# Designing a minibinder for an Actinoplanes YceI-like protein

The target is a lipid/polyisoprenoid-binding YceI-like domain-containing protein from Actinoplanes.

Target sequence: MNTLTEISAGTYRIDAGRSVCRLVATHAFGLKPVTATMSLTGGTVTVAEDPERSIASAELDAASFTTDDPRRDSDIRGRRFLDAANHPEIGFRSTRCRRTPQGWQLSGVLAVRGGSCEVVLDLSPAERFDDGYRLVARCAVDRVAAGVRAGRGIIGRTVHIHLDLHAVPVAAPA

Starting binder: MSEPERILWNPDPDSPADPEALLRWLRDDPEGFRRAFGEKAERMFAAADDPELVAFEAADARRFVEEERRRRAA

The two are predicted to dock like this:
Amino acid sequence: MNTLTEISAGTYRIDAGRSVCRLVATHAFGLKPVTATMSLTGGTVTVAEDPERSIASAELDAASFTTDDPRRDSDIRGRRFLDAANHPEIGFRSTRCRRTPQGWQLSGVLAVRGGSCEVVLDLSPAERFDDGYRLVARCAVDRVAAGVRAGRGIIGRTVHIHLDLHAVPVAAPA
Amino acid sequence: MSEPERILWNPDPDSPADPEALLRWLRDDPEGFRRAFGEKAERMFAAADDPELVAFEAADARRFVEEERRRRAA
Repeated sequence: MNTLTEISAGTYRIDAGRSVCRLVATHAFGLKPVTATMSLTGGTVTVAEDPERSIASAELDAASFTTDDPRRDSDIRGRRFLDAANHPEIGFRSTRCRRTPQGWQLSGVLAVRGGSCEVVLDLSPAERFDDGYRLVARCAVDRVAAGVRAGRGIIGRTVHIHLDLHAVPVAAPA
Repeated sequence: MSEPERILWNPDPDSPADPEALLRWLRDDPEGFRRAFGEKAERMFAAADDPELVAFEAADARRFVEEERRRRAA
């Protein structure tokens, strides 16, 4: 039924080249949804025999933030927002994996721009391919709570994140 | 055929406006909407600690409003 119970136990590496992080926030004083992407640089998923003992981490390249407008890209990568030159890596580390009536949730800490916040990832069912899996997760992040505080009233506070990850085995599974 | 992603997108609680009401206003009185929104942008510009960001986002808002007006007229 849900993602974690159908994945073989073992350690998987996130295939950065086939994985993407998509972000949506409002811009233009609340009028315009803006979609961005950000590249992953890596990560791991360790699926335990008991799914609640599973753990994951992922890393994103802040300088890879991109939209359809290069001026917006420059603003968001800059010191007022992501400050990618000084904080090039955005990281996630899980702290808890729980089953809920709606599926599986992976809680953890998101580190961005020298600050951090708790996030809860809602996991979709996995899709099997070759010897790996496609994993989809969604969360909503309060950027102000995470420490990205500029542009309040202009750019929305909630950032909706959709992760579309390809995970491949690292070592011989058990 | 609606545009569900734009309609269903839940705006930030810090957002100054109700997107559904803003889109209805744009549909029903585009000249009044443009004038009133321009005045709002000017007030935000005067109060903001980043006037270049305000100017960019206001211009982007005007482009977005024009695009919505053209879509509605079609």

All structures and binding effects here are computed predictions, not experimental measurements.

## Step 1: Arg6Pro + Phe64Gly

Problem: Would Arg6Pro + Phe64Gly, in the binder's first and fourth helices, strengthen its predicted grip?

Solution: No, the predicted grip weakens sharply. In the parent, Phe64 rests against target Leu31 and Lys32, while Arg6 makes no lasting contact. The variant cannot be placed reliably. Losing the ring and putting helix-breaking residues into two helices could both hurt, but the substitutions cannot be judged separately.

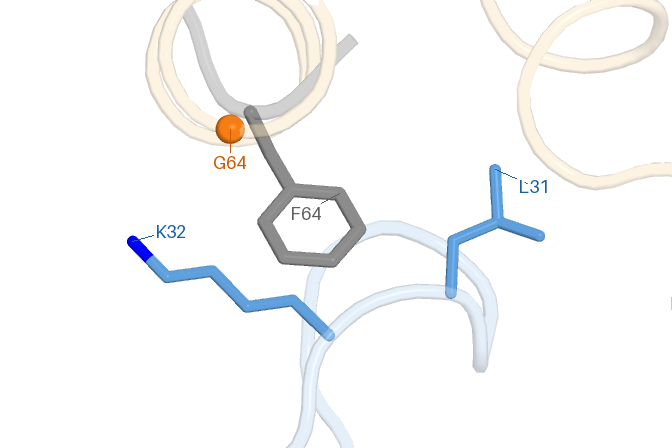
Phe64Gly beside target Leu31 and Lys32, with the old side chain gray, the new one orange and target residues blue. Only one of the repeated predictions is pictured each time, with dashes for its possible hydrogen bonds; the description keeps to bonds found in a majority of the models.

## Step 2: Leu53Phe

Problem: After Leu53Phe in helix 4, is the binder expected to bind more or less avidly?

Solution: More avidly, the prediction suggests. Leucine touches target Phe81 and Ile154; phenylalanine keeps both and adds Asp75, Gly151 and Ile155. The larger ring probably fills this mostly hydrophobic patch better. Elsewhere, binder Phe45 replaces Met44 against target Phe29, and binder Asp50 loses its salt bridge to Arg80. This variant becomes the parent.

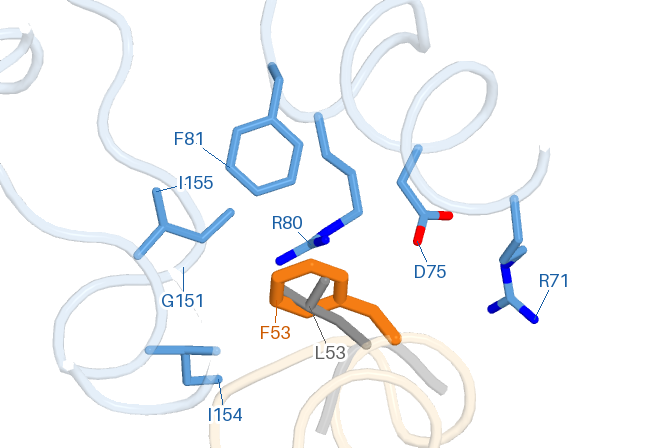
Leu53Phe among target Asp75, Phe81, Gly151, Ile154 and Ile155.

## Step 3: Asp60Tyr

Problem: Predict the consequence of Asp60Tyr, in helix 4, for target engagement.

Solution: Probably much weaker engagement. Asp60 forms salt bridges with target Lys32 and Arg72, and with tyrosine no trustworthy complex emerges. A bulky, neutral ring seems a poor replacement for a small acid between two positive charges.

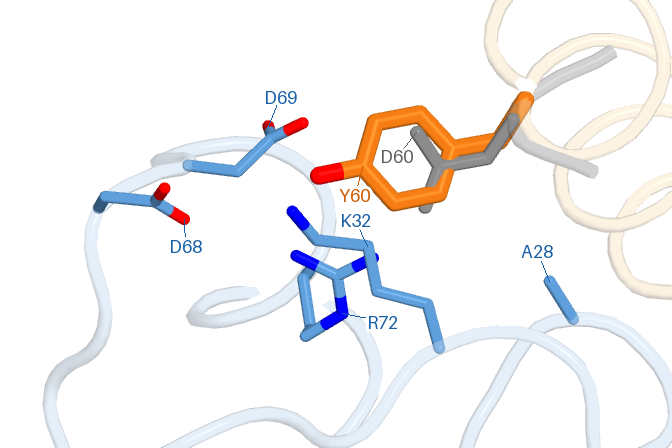
Asp60Tyr near target Lys32, Asp69 and Arg72.

## Step 4: Pro19Arg

Problem: Would Pro19Arg, in helix 2, tighten the modelled grip?

Solution: Yes, predicted binding strengthens. Proline has no stable target contact, whereas arginine hydrogen-bonds to the backbone of target Leu31 and lies against Pro33. Its length and polar tip plausibly provide a new anchor. Helix 3 contacts also shift, with binder Lys40 and Met44 meeting target Phe29 as Phe45 lets go. Arg19 is carried forward.

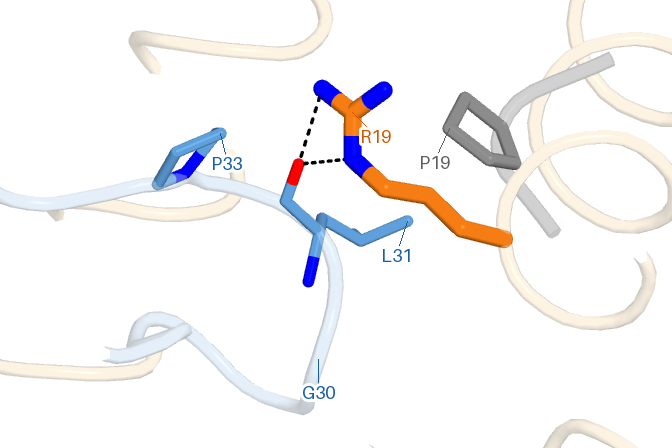
Pro19Arg near target Gly30, Leu31 and Pro33, with the old binder overlaid on the new pose.

## Step 5: Asp14Gly

Problem: After Asp14Gly, in a binder loop, is predicted binding more or less avid?

Solution: More avid, it seems. Aspartate's hydrogen bond to target Thr158 disappears, and glycine only grazes Thr26. Its neighbors gain, however: binder Pro11 makes a backbone hydrogen bond with target Gly153, and binder Asp12 forms a salt bridge with Arg152 and leans on Arg157. Glycine's flexibility may let the loop settle more favorably. The parent now includes Gly14.

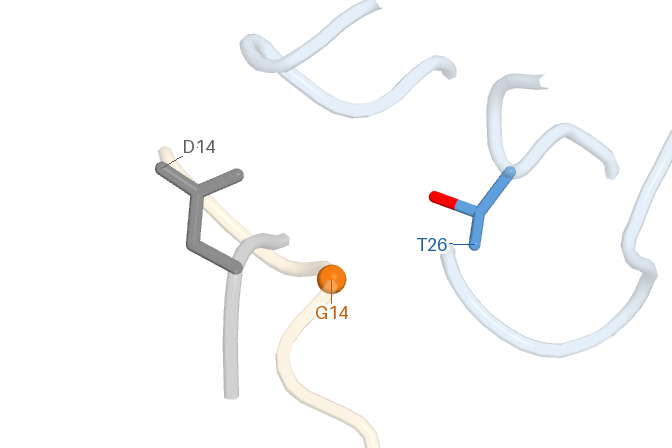
Asp14Gly beside target Thr26, with the old binder overlaid on the new pose.

## Step 6: Val54Ile

Problem: What does Val54Ile, in helix 4, mean for predicted engagement?

Solution: Probably far weaker engagement. Both side chains touch target Ile154, so the contacts do not explain the drop. There may simply be no room for another carbon.

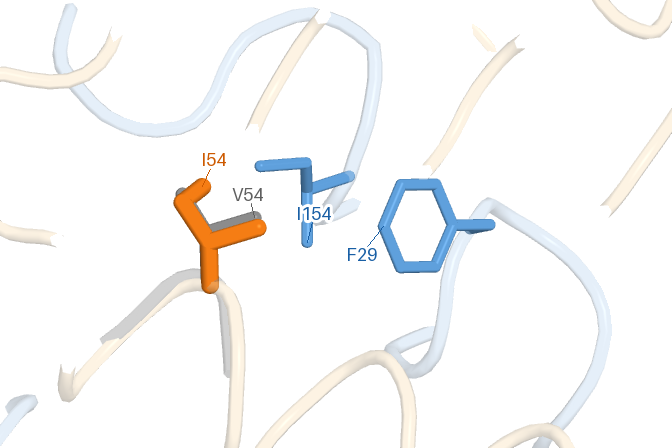
Val54Ile near target Phe29 and Ile154.

## Step 7: Phe37Trp

Problem: Would Phe37Trp, in helix 3, strengthen the predicted grip?

Solution: No, it is predicted to weaken greatly. Phenylalanine sits against target Phe29, and tryptophan touches both Phe29 and Leu31. The extra contact leaves the loss unexplained, though the wider ring might strain the surrounding packing.

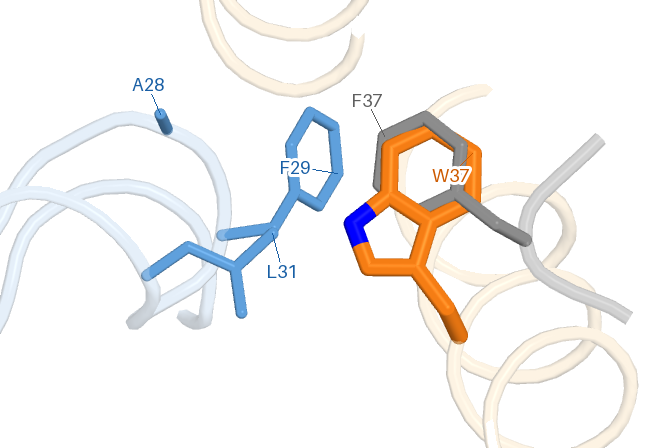
Phe37Trp near target Ala28, Phe29 and Leu31.

## Step 8: Met44Phe

Problem: After Met44Phe in helix 3, should we expect more or less avid binding?

Solution: Less avid, in the model. Either residue touches target Phe29, Gly153 and Ile154, but binder Phe53 now loses Gly151 and binder Val54 loses Ile154. A rigid ring may displace neighbors that flexible methionine accommodates.

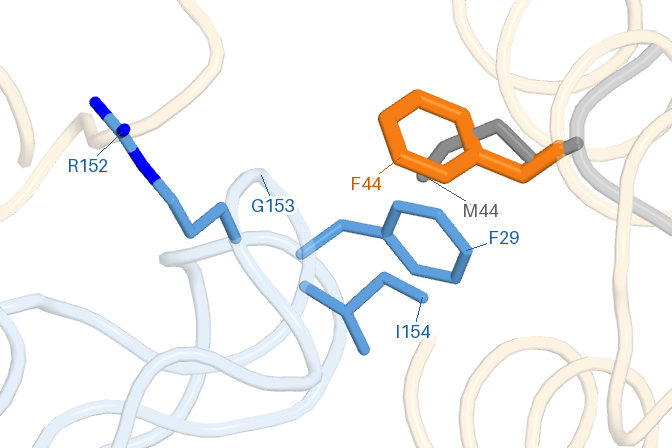
Met44Phe beside target Phe29, Gly153 and Ile154.

## Step 9: Phe53Ile

Problem: Predict how Phe53Ile, in helix 4, affects engagement.

Solution: Engagement probably falls steeply. Isoleucine keeps target Phe81 and picks up Arg80, but gives up Asp75, Gly151, Ile154 and Ile155. Binder Glu52 also loses its backbone hydrogen bond to target Arg71. As with the original leucine, a smaller aliphatic side chain apparently cannot span the patch that the ring covers.

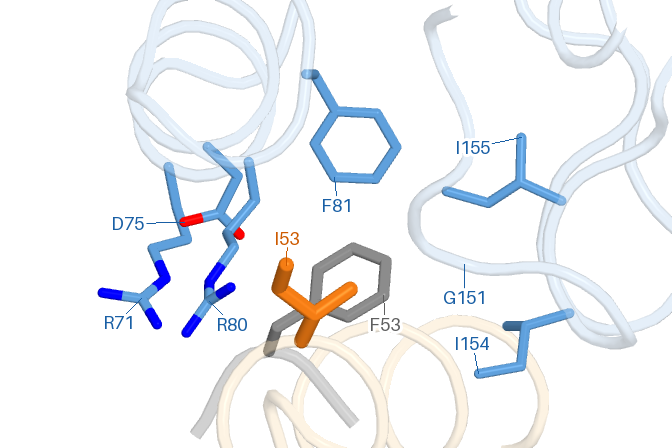
Phe53Ile among target Asp75, Arg80, Phe81, Ile154 and Ile155.

## Step 10: Ala61Ile

Problem: Would Ala61Ile, in helix 4, improve the computed grip?

Solution: No, the computed grip is much weaker. Isoleucine touches target Ala28 just as alanine does, but binder Glu57 loses its salt bridge to Arg72, Glu52 its bond to Arg71, and Val54 its contact with Ile154. The added bulk may wedge the helix away from the target.

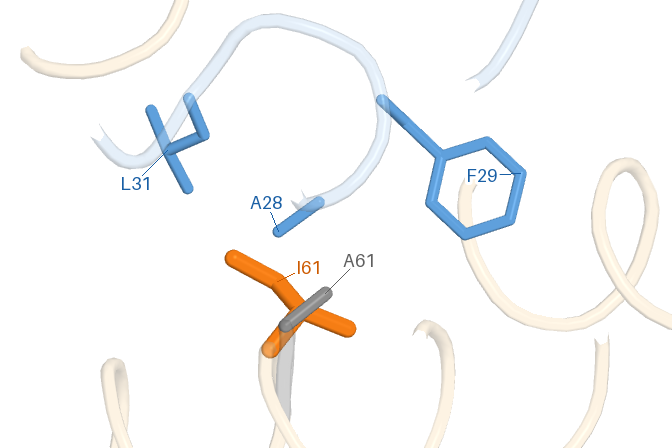
Ala61Ile near target Ala28, Phe29 and Leu31.

## Step 11: Pro11Phe

Problem: After Pro11Phe, in a binder loop, is modelled binding more or less avid?

Solution: Less avid, it appears. Phenylalanine reaches target Leu31, but proline's backbone hydrogen bond with Gly153 is gone, as are binder Asp12's salt bridges to Arg152 and Arg157. Proline's restricted backbone probably helps hold the loop in position.

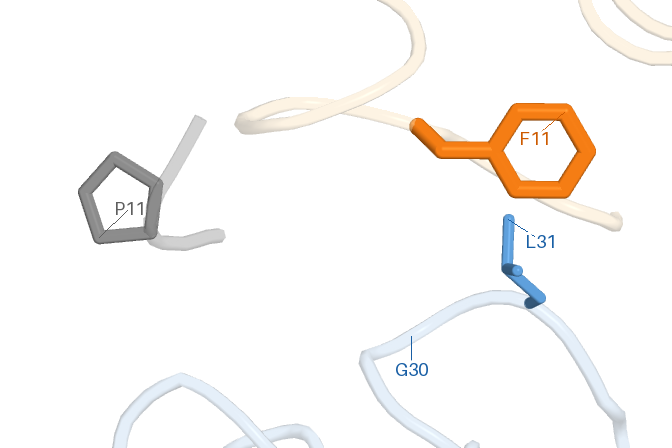
Pro11Phe near target Gly30 and Leu31, with the old binder overlaid on the new pose.

## Step 12: Asp49Pro

Problem: What is the predicted effect on engagement of Asp49Pro, in the loop before helix 4?

Solution: Probably weaker engagement. The backbone hydrogen bond to target Arg80 survives, so the contacts offer no explanation. Aspartate may help shape the loop, or its charge may suit the nearby arginine.

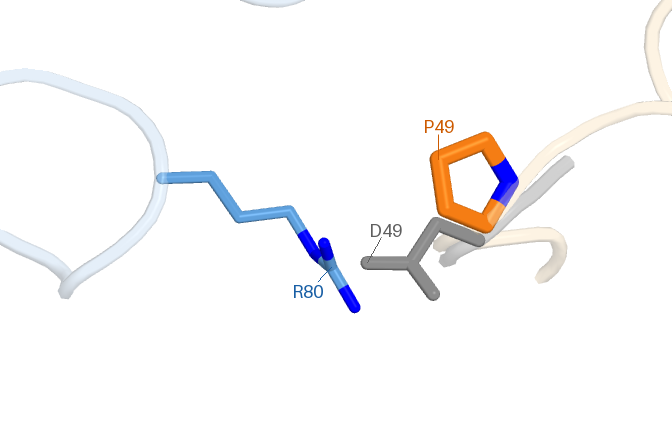
Asp49Pro beside target Arg80.

## Step 13: Trp25Phe

Problem: Would Trp25Phe, in helix 2, strengthen the predicted grip?

Solution: No, predicted binding stays roughly where it was. Neither ring makes sustained contact with the target, which may explain the tolerance. Binder Leu22 gains a contact with target Gly30 to no clear benefit, and the parent keeps Trp25.

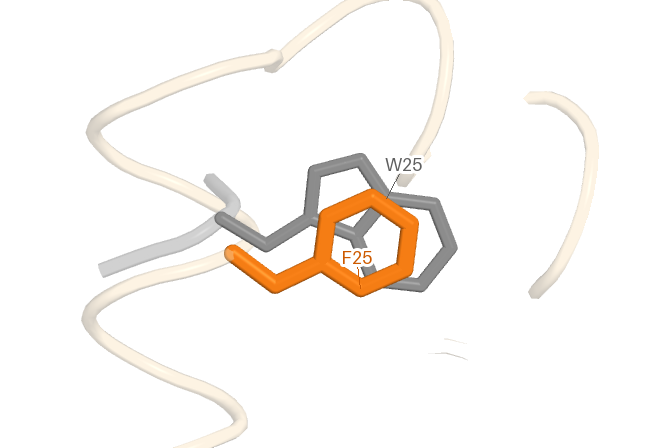
Trp25Phe, with no target residue close enough to be drawn.

## Step 14: Asp49Trp

Problem: After Asp49Trp, in the loop before helix 4, is binding expected to be more or less avid?

Solution: Much less avid, by prediction. The parent's Asp49 hydrogen-bonds through its backbone to target Arg80, while the variant finds no dependable binding position. Like proline, tryptophan removes the acid, and its bulk could add crowding.

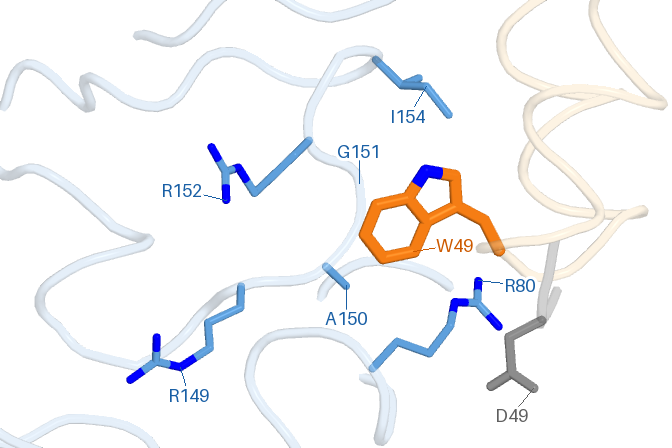
Asp49Trp near target Arg80, Arg149, Arg152 and Ile154.

## Step 15: Asp60Glu

Problem: Predict what Asp60Glu, in helix 4, does to engagement.

Solution: It probably weakens. Glutamate keeps the salt bridges to target Lys32 and Arg72 and stays near the like-charged Asp69. However, both it and binder Phe64 lose their close packing against Lys32, and binder Pro13 loses Gly30. Together with the tyrosine result, this suggests that size matters here even when charge is preserved.

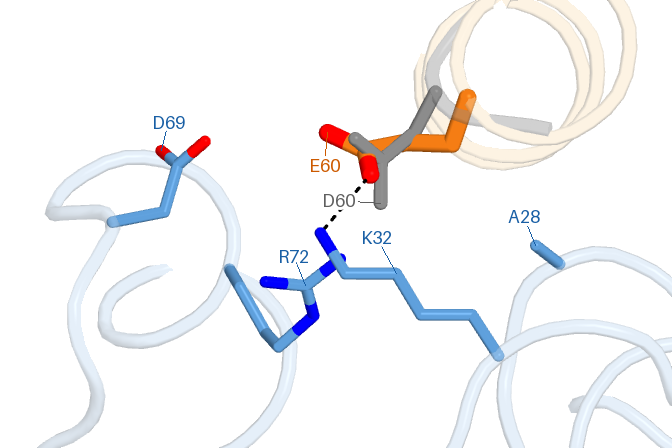
Asp60Glu among target Lys32, Asp69 and Arg72.

## Step 16: Asp49Gly

Problem: Would Asp49Gly, in the loop before helix 4, firm up the modelled grip?

Solution: No, the modelled grip loosens considerably. The backbone bond to target Arg80 persists, yet binder Pro11 loses its bond to Gly153, and Asp12 its salt bridge to Arg152. The link to those distant changes is unclear. Since rigid, bulky and flexible replacements all fare worse, the aspartate side chain itself seems to matter.

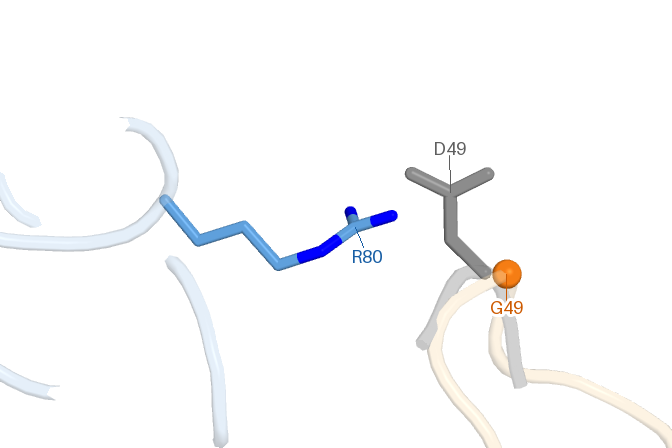
Asp49Gly beside target Arg80.

## Step 17: Glu57Gly

Problem: After Glu57Gly in helix 4, is predicted binding more or less avid?

Solution: Far less avid, it seems. Glu57 hydrogen-bonds to target His27 and the Ala28 backbone, lies against Phe29 and Ile154, and forms a salt bridge with Arg72. With glycine, no convincing complex is predicted, probably because it lacks the side chain for this network and may also destabilize the helix.

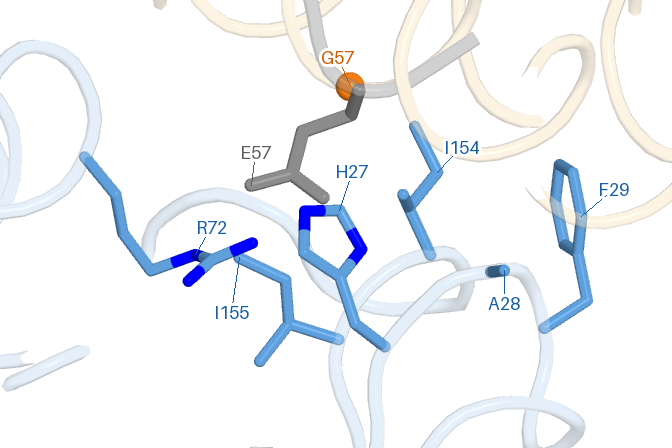
Glu57Gly among target His27, Ala28, Phe29, Arg72 and Ile154.

## Step 18: Ala41Val + Val65Trp

Problem: Predict the consequence for engagement of Ala41Val + Val65Trp, in helices 3 and 4.

Solution: Probably stronger engagement. In the parent, Ala41 only brushes target Phe29, and Val65 scarcely reaches Leu31. Both replacements make full contact with those residues. Binder Leu23 also meets Leu31, although Glu57 loses its hydrogen bond to His27. Better cover of these hydrophobic side chains is a plausible cause, but neither substitution can be credited alone. Both are kept.

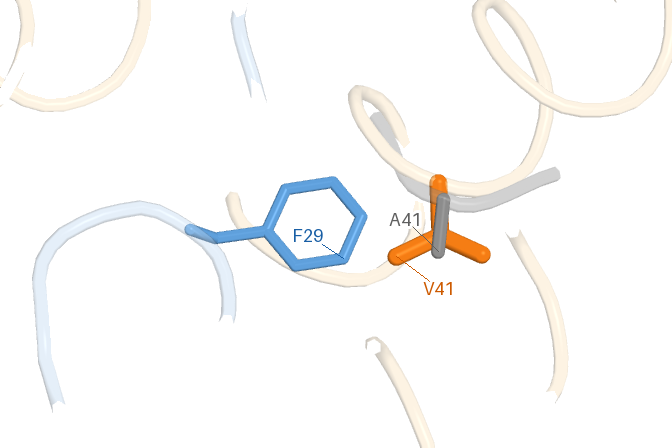
Ala41Val beside target Phe29.

## The final design

The best design carries Asp14Gly + Pro19Arg + Ala41Val + Leu53Phe + Val65Trp. It is predicted to bind far better than the starting binder, with a confidently modelled interface.

Final binder: MSEPERILWNPDPGSPADREALLRWLRDDPEGFRRAFGEKVERMFAAADDPEFVAFEAADARRFWEEERRRRAA

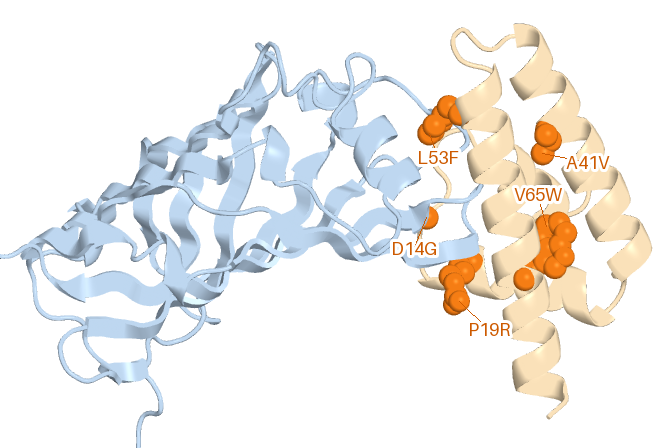
The final complex, with the target pale blue, the binder pale orange and side chains that differ from the start as orange spheres.

## What this target wants from a binder

The predictions favor hydrophobic cover for target Phe29 and Leu31. Binder Phe37, Val41 and Met44 gather around Phe29, while Leu22, Leu23, Phe64 and Trp65 meet Leu31, with long Arg19 alongside. The target patch around Phe81, Ile154 and Ile155 prefers an aromatic ring at binder position 53 over leucine or isoleucine.

They also favor acids facing the target's basic residues: Glu57 toward Arg72, short Asp60 toward Lys32 and Arg72, and Asp12 toward Arg152 and Arg157. Pro11 and flexible Gly14 suit the loop carrying Asp12, and aspartate beats every alternative tried at position 49.

The changes to avoid, on these predictions, are removing the acids at binder positions 49, 57 and 60, lengthening Asp60, and enlarging residues that already touch the target at 11, 37, 44, 54 and 61. Extra bulk appears to pay where it reaches poorly covered surface without costing the neighboring anchors their hold.